# Mutants of a minibinder against a RinA family phage regulator

Target: MKTRTKRIIEEYLREYPETNRYLKERTLQIIYPYKTPDENVGGGKPQYKYDESVVYTAISLKEDKILNTLKHHRDIIDDCLDDCGEDTQMIISELYFKRHQQYTMDGLIANELIHVSRTQAFRLRDKFIQEVAEGLDIYDLSDVV

Starting binder: GPFYIEDPEIREAAAVELLAAEAAGDDARIDAIIEELFLYIPDDPEVQQELTSQIFEFLDENQ

Backbone model:
């Protein structure tokens, strides 16, 4: 795997813990795009269950590229986490999911939080990154049809 | 080249030995080479982590 592709996946892993918050925030932006606290005062038009604004909101939610990208990334990373061993989960969580990393890789080994050698630990990390890249269909440009 | 050891002769010799150990599947030798390279950098876990990460990047790129 090229270093550039690896950096892209690492950035997605660092964003992964915030995914559900971003999904919520983006959904609210689509539902309430230009409303103010006073917009319901003297609204003027009758409200009905299935007017065109409700339909356009539903279509906007379904077709939103930011929401769909966030969901796709989350689903692939979730699948990779479910398929990997406990040592890999600990490595990925410590290196990418924490806001402030507490342990280096050698720190994880020394504190017996993972049960592999240094070389094995870095190979587990790189294997996980490769599996996420493959799940997202992200390859080097020379490998893309 | 791809990892920071100040002395280029040490860096080049380490790169050759690391590639040979990788080709042989000798993980213990890779770890021993990394430990020896720590003697040429500050005794700081974060600096050691960065060098180690650069070494595995180098090995991954040269498969």
């Amino acid at each position: 795997m090229k270093t550039r592709t690896k950096r892209i996946i690492e950035e997605y892993l660092r964003e992964y813990p915030e995914t559900n918050r971003y999904l919520k925030e983006r959904t609210l932006q689509i539902i309430y795009p230009y409303k103010t606290p006073d917009e319901n005062v003297g609204g003027g038009k009758p409200q009905y269950k299935y007017d065109e604004s409700v339909v356009y909101t539903a279509i906007s939610l379904k077709e939103d590229k930011i929401l769909n990208t966030l969901k796709h990334h989350r689903d692939i990373i979730d699948d990779c986490l479910d398929d990997c061993g406990e040592d890999t989960q600990m490595i990925i969580s410590e290196l990418y999911f924490k806001r402030h990393q507490q342990y280096t890789m050698d720190g994880l080994i020394a504190n017996e939080l993972i049960h592999v050698s240094r070389t094995q630990a870095f190979r587990l990390r790189d294997k996980f990154i490769q599996e996420v890249a493959e799940g997202l269909d992200i390859y080097d440009l020379s490998d893309v049809v | 080249g791809p990892f920071y050891i100040e002395d280029p002769e040490i860096r080049e010799a380490a790169a050759v030995e690391l590639l040979a150990a990788e080709a042989a599947g000798d993980d213990a030798r890779i770890d021993a080479i990394i430990e020896e390279l720590f003697l040429y950098i500050p005794d700081d876990p974060e600096v050691q982590q960065e060098l180690t990460s650069q070494i595995f990047e180098f090995l991954d790129e040269n498969q």

The target is a RinA family phage transcriptional regulator from Lentilactobacillus, and the binder is a helical miniprotein of 63 residues. Nothing here is measured at the bench: all structures and effects on binding are computed.

The site is rich in positive charge. One target helix presents Arg118, Thr119, Phe122, Arg123, Arg125 and Asp126, with Thr104 and Met105 nearby, while the target's N-terminal stretch adds Lys6 and Arg7. The binder meets this surface mainly with helices 2 and 3. All mutations are in the binder, and the starting design is the first running best.

## Asp31→Glu

The predicted effect of Asp31→Glu is strongly negative. In helix 2, Asp31 forms a salt bridge with target Arg118 and hydrogen bonds to the backbone and side chain of target Thr119. The mutant cannot be placed reliably on the target. Since the charge is unchanged, the extra methylene probably pushes the carboxylate past its partners.

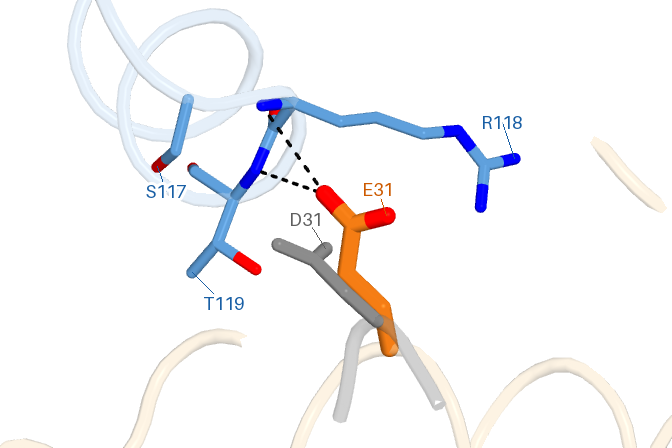
Asp31→Glu, with the old side chain in gray, the new one in orange, and target Ser117, Arg118 and Thr119 in blue. Dashes in these pictures mark polar contacts in a single prediction; the discussion ignores those that don't recur across predictions.

## Phe56→Met

Phe56→Met ranks about level with the running best and is not kept. The helix 3 phenylalanine rests against target Thr119 and Phe122; methionine retains both and also reaches target Arg123. Elsewhere, binder Ser53 and Asp60 gain hydrogen bonds, while Ile34 leaves target Arg118. A flexible hydrophobic chain seems an adequate substitute for the ring.

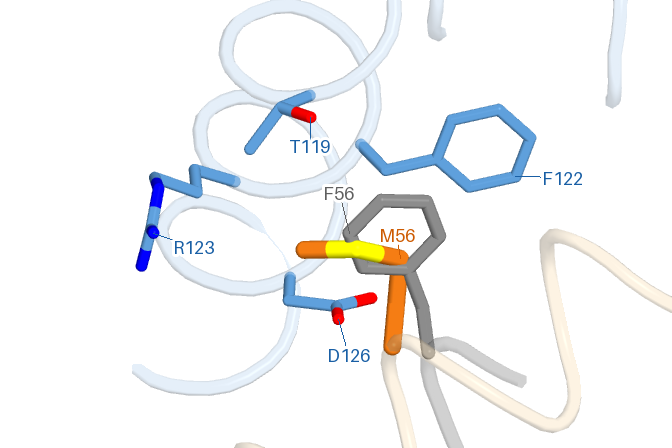
Phe56→Met beside target Thr119, Phe122, Arg123 and Asp126.

## Ile30→Val and Gln49→Asn

Together, Ile30→Val and Gln49→Asn are inferior by the score. Ile30 only grazes the target, whereas Gln49 lies against target Thr104 and hydrogen bonds to the backbone of target Met105. With both shortened, the binding mode becomes uncertain. Asparagine may fall short of that backbone, though neither mutation is tested alone.

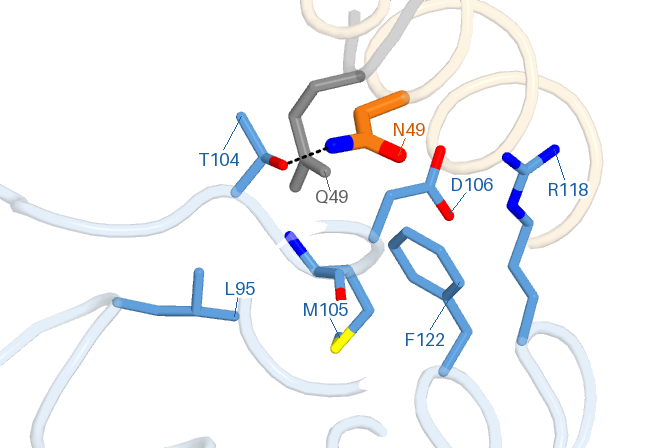
Gln49→Asn near target Thr104, Met105 and Asp106.

## Thr52→Ser

The Thr52→Ser mutant ranks higher and becomes the running best. Threonine at this helix 3 position touches target Arg118 and Phe122, while serine touches only the latter. Binder Asp60 also no longer sits close to the like charge of target Asp126. Removing a methyl group may let the helix settle more comfortably.

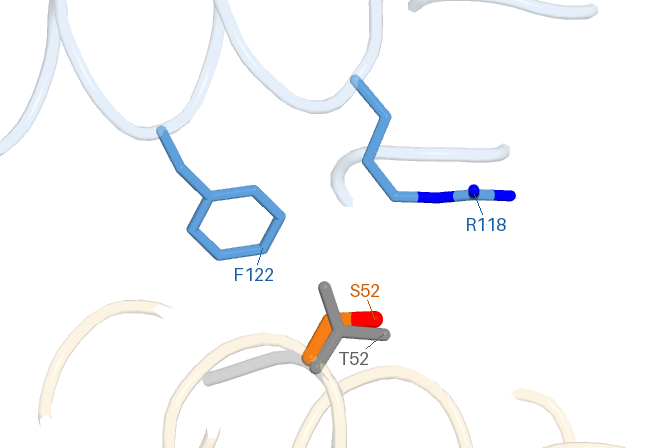
Thr52→Ser facing target Arg118 and Phe122.

## Ile34→Tyr and Asp60→Phe

Combining Ile34→Tyr with Asp60→Phe gives a mutant that ranks far lower. Before the change, Ile34 leans on target Arg118 and Asp60 just brushes target Met1; afterward, no dependable complex emerges. Either ring could crowd the interface, and their effects cannot be separated.

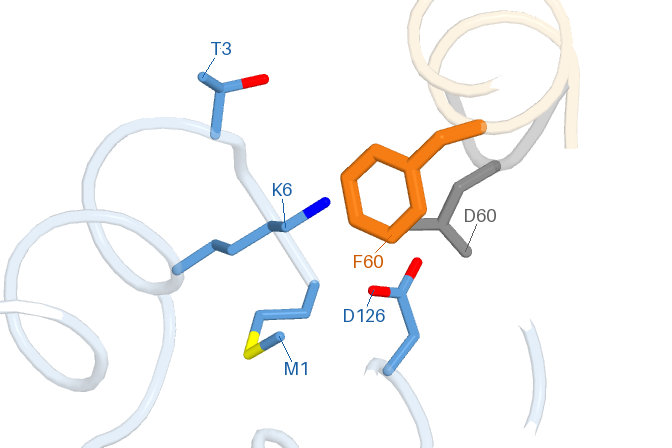
Asp60→Phe among target Met1, Thr3, Lys6 and Asp126.

## Ile30→Glu

Ile30→Glu is far inferior by the score. In the running best, this helix 2 isoleucine sits against target Thr119, but the mutant has no trustworthy placement. Although the site is basic overall, a carboxylate here probably sacrifices nonpolar contact and adds repulsion beside binder Asp27 and Asp31.

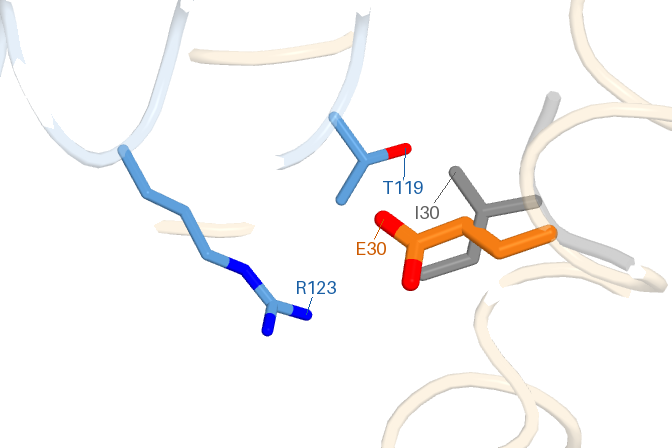
Ile30→Glu laid onto the running best's pose, with target Thr119 and Arg123.

## Glu35→Trp

For Glu35→Trp, the predicted effect is large and negative. Glu35, in helix 2, lies along target Arg118 and pairs with its charge. With tryptophan, the binder's position is unresolved. An indole can stack on arginine in principle, but here the lost salt bridge and added bulk likely outweigh any such benefit.

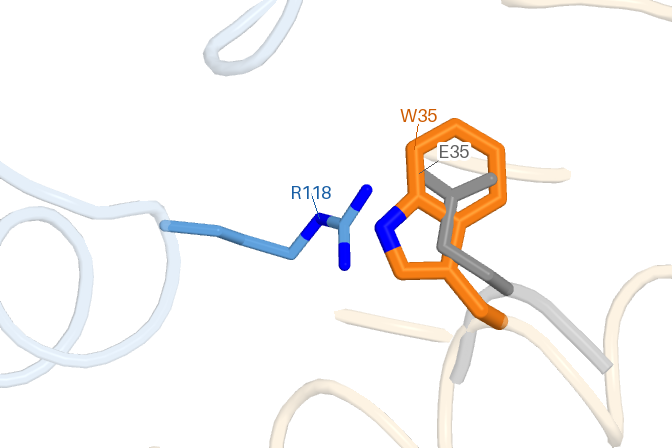
Glu35→Trp next to target Arg118.

## Asp31→Tyr and Phe56→Lys

The mutant carrying Asp31→Tyr and Phe56→Lys ranks much lower, and its contacts cannot be read with confidence. Tyrosine removes the carboxylate that engages target Arg118 and Thr119. Lysine replaces the ring lying on target Thr119 and Phe122 and brings positive charge toward a basic surface. Either could account for the drop.

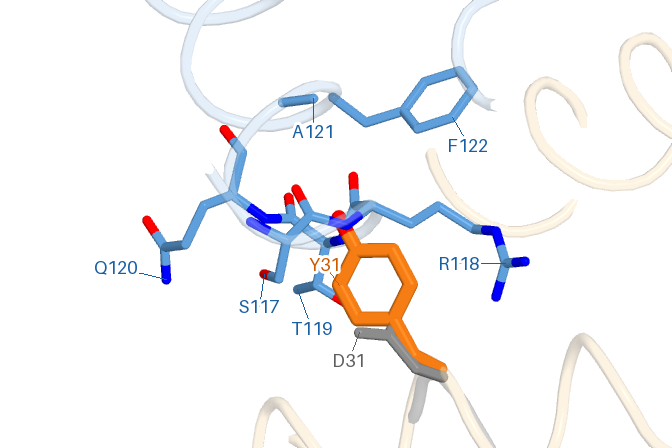
Asp31→Tyr overlaid on the running best's pose, along target Ser117 through Phe122.

## Asp27→Phe and Phe56→Leu

Asp27→Phe with Phe56→Leu has a sharply negative predicted effect. Asp27, in helix 2, contacts target Thr119 and forms a salt bridge with target Arg123, which phenylalanine cannot do. Leucine may also cover target Phe122 less well than Phe56 does. No convincing arrangement is found for the pair, so each one's share remains open.

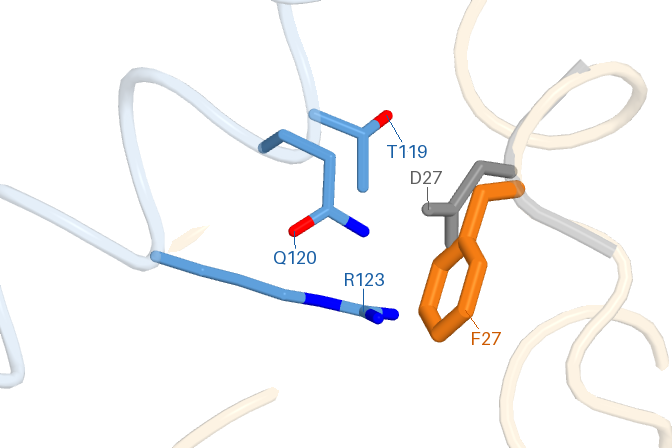
Asp27→Phe superimposed on the running best's pose, near target Thr119, Gln120 and Arg123.

## Glu57→Leu

The predicted effect of Glu57→Leu is neutral, so glutamate stays. This helix 3 position trades a salt bridge with target Arg7 for packing against target Thr3 and Lys6. Binder Asp60 gains a salt bridge to that lysine, while Asp31 loses its hydrogen bond to the target Thr119 backbone. The gains and losses appear to cancel.

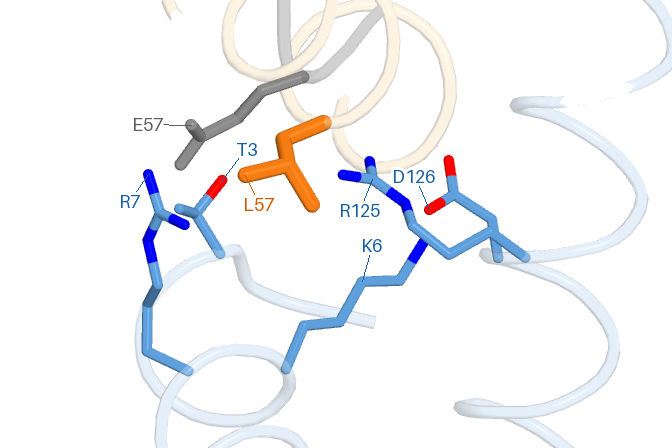
Glu57→Leu with target Thr3, Lys6, Arg7, Arg125 and Asp126.

## Gln49→Glu

Gln49→Glu is about equal by the score and is not carried forward. Glutamate preserves the contact with target Thr104 and the hydrogen bond to the target Met105 backbone, and adds some packing on that methionine. Reach and an oxygen able to accept a hydrogen bond seem to matter more here than charge.

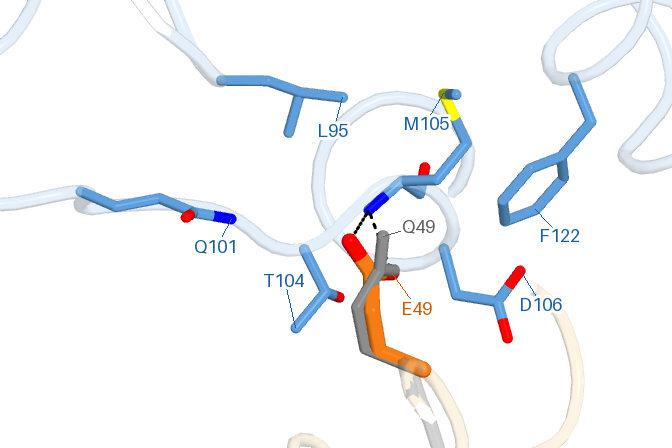
Gln49→Glu beside target Gln101, Thr104, Met105 and Asp106.

## Glu35→Asp and Tyr40→Gln

Glu35→Asp plus Tyr40→Gln is superior by the score, and both helix 2 mutations join Ser52 in the running best. Asp35 keeps the salt bridge with target Arg118 but no longer lies along its side chain. Position 40 makes no lasting target contact in either form. The contacts do not explain the gain, which could come from either mutation.

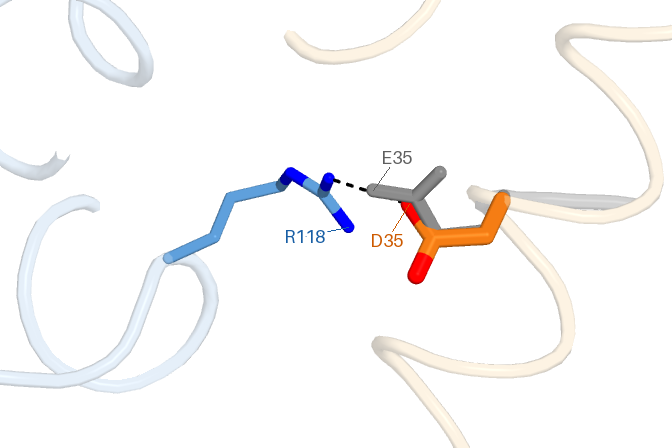
Glu35→Asp opposite target Arg118.

## Gln49→Leu

With Gln49→Leu, the design ranks far lower. Leucine cannot hydrogen bond to the target Met105 backbone, and it leaves target Thr104 for target Phe122. Binder Phe38 also comes off target Arg118. Given that glutamate is tolerated, the polar tip looks like the important feature at position 49.

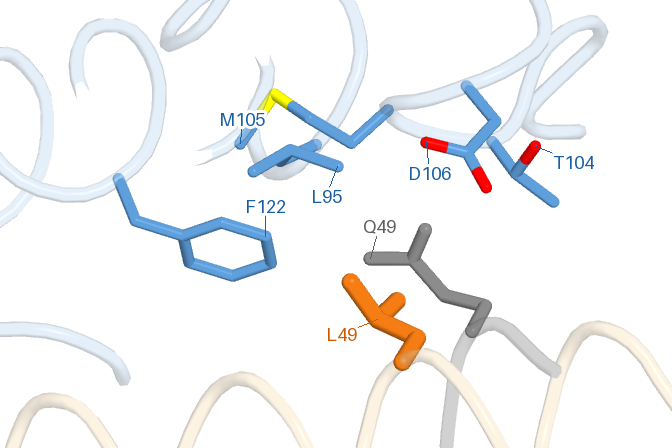
Gln49→Leu amid target Leu95, Thr104, Met105 and Phe122.

## Glu57→Asp

Glu57→Asp has a positive predicted effect and enters the running best. Where glutamate pairs only with target Arg7, aspartate forms salt bridges with target Lys6, Arg7 and Arg125. Binder Ser53 gains a hydrogen bond to target Arg125, and binder Asp60 now engages target Lys6 and the Met1 backbone. The shorter acid seems to fit this basic cluster well enough to offset its approach to target Asp126.

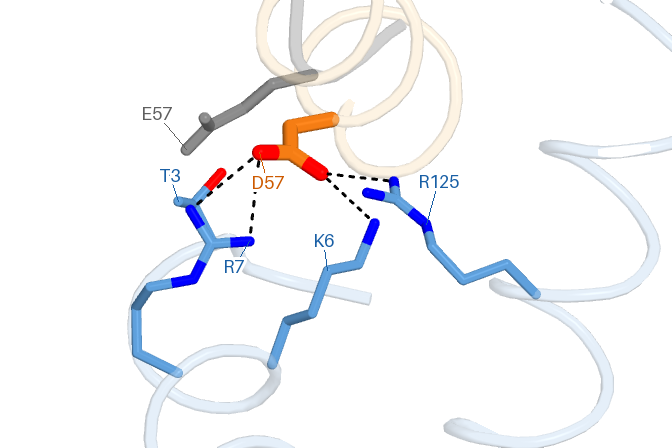
Glu57→Asp among target Thr3, Lys6, Arg7 and Arg125.

## Glu22→Asn and Phe38→Gln

Glu22→Asn with Phe38→Gln leaves the ranking essentially unchanged, and neither is kept. In helix 1, the salt bridge from position 22 to target Arg123 becomes a hydrogen bond. Gln38 only skims target Asp106 and Arg118, losing the ring's packing on that arginine, while binder Asp31 gains some. Both original contacts appear replaceable, at least in this combination.

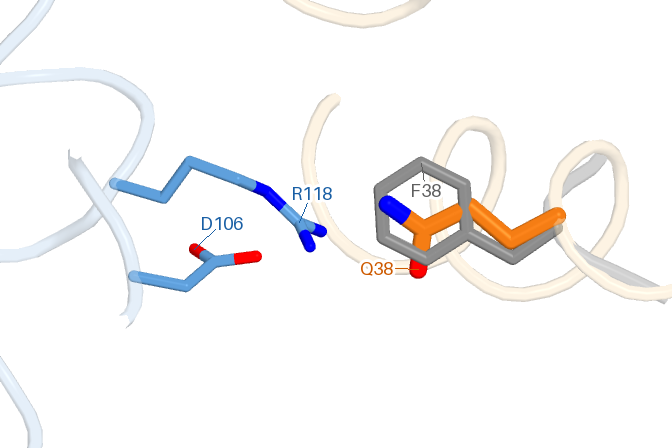
Phe38→Gln near target Asp106 and Arg118.

## Phe56→Ile

By the score, Phe56→Ile is inferior. Isoleucine still meets target Thr119 and Phe122, and binder Ser53 gains contact with the latter. However, binder Asp57 loses target Arg7, and Asp60 loses its backbone hydrogen bond with target Met1. Unlike flexible methionine, the β-branched side chain may shift helix 3 away from the target's N-terminal stretch.

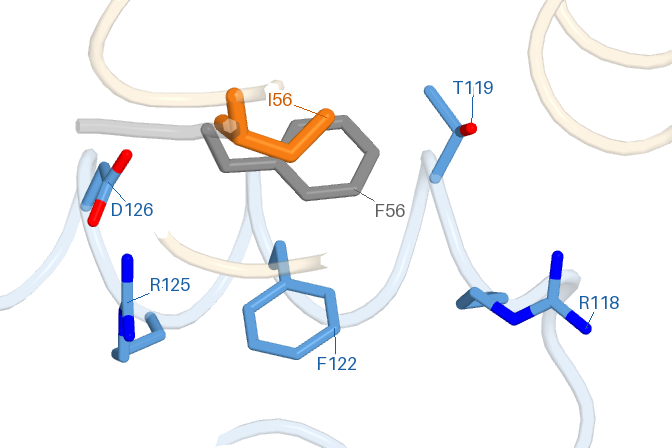
Phe56→Ile against target Thr119, Phe122 and neighboring helix residues.

## Phe38→His and Asp57→Thr

The pairing of Phe38→His and Asp57→Thr ranks much lower. His38 hardly reaches target Arg118, and Thr57 exchanges the aspartate's salt bridges for contact with target Thr3 and a hydrogen bond to target Lys6. Binder Asp31 also loses its hydrogen bonds to target Thr119. Lost charge pairing may contribute, but leucine at 57 is tolerated in an earlier design, and neither mutation is isolated here.

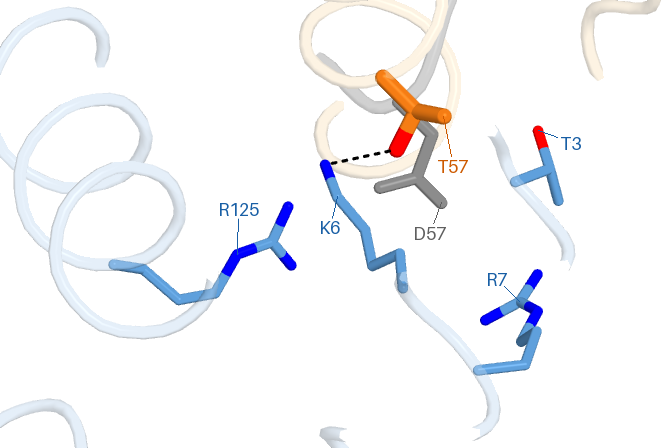
Asp57→Thr facing target Thr3, Lys6, Arg7 and Arg125.

## The final design

The overall best carries Glu35→Asp, Tyr40→Gln, Thr52→Ser and Glu57→Asp. It ranks far higher than the start, and its interface is predicted with confidence.

Final binder: GPFYIEDPEIREAAAVELLAAEAAGDDARIDAIIDELFLQIPDDPEVQQELSSQIFDFLDENQ

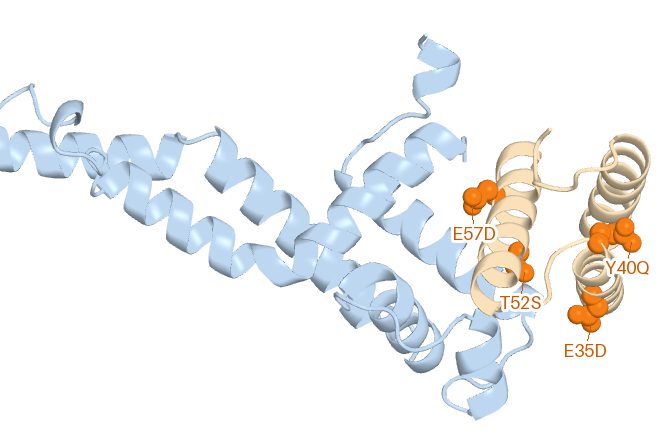
The whole final complex, with the target in pale blue, the binder in pale orange, and side chains that differ from the start as orange spheres.

## What this target wants from a binder

The predictions favor precisely placed acids, often short ones. On helix 2, Asp31 engages target Arg118 and Thr119, supported by Asp35 on the same arginine and Asp27 on target Arg123. On helix 3, Asp57 suits the cluster of target Lys6, Arg7 and Arg125. Negative charge alone is not enough, since glutamate at binder position 30 or 31 is heavily disfavored.

Among these charges, the modelled interface keeps nonpolar contacts, with binder Ile30 on target Thr119 and binder Ile34 on target Arg118. Against target Phe122, the predictions prefer a small serine at binder position 52, and phenylalanine or methionine at 56. Position 49 does best with glutamine or glutamate, long and polar enough to hydrogen bond to the target Met105 backbone.

They argue against tryptophan at binder position 35, leucine at 49 and isoleucine at 56. New aromatic rings at 27, 31, 34 and 60 also deserve caution, although that evidence comes only from paired mutations.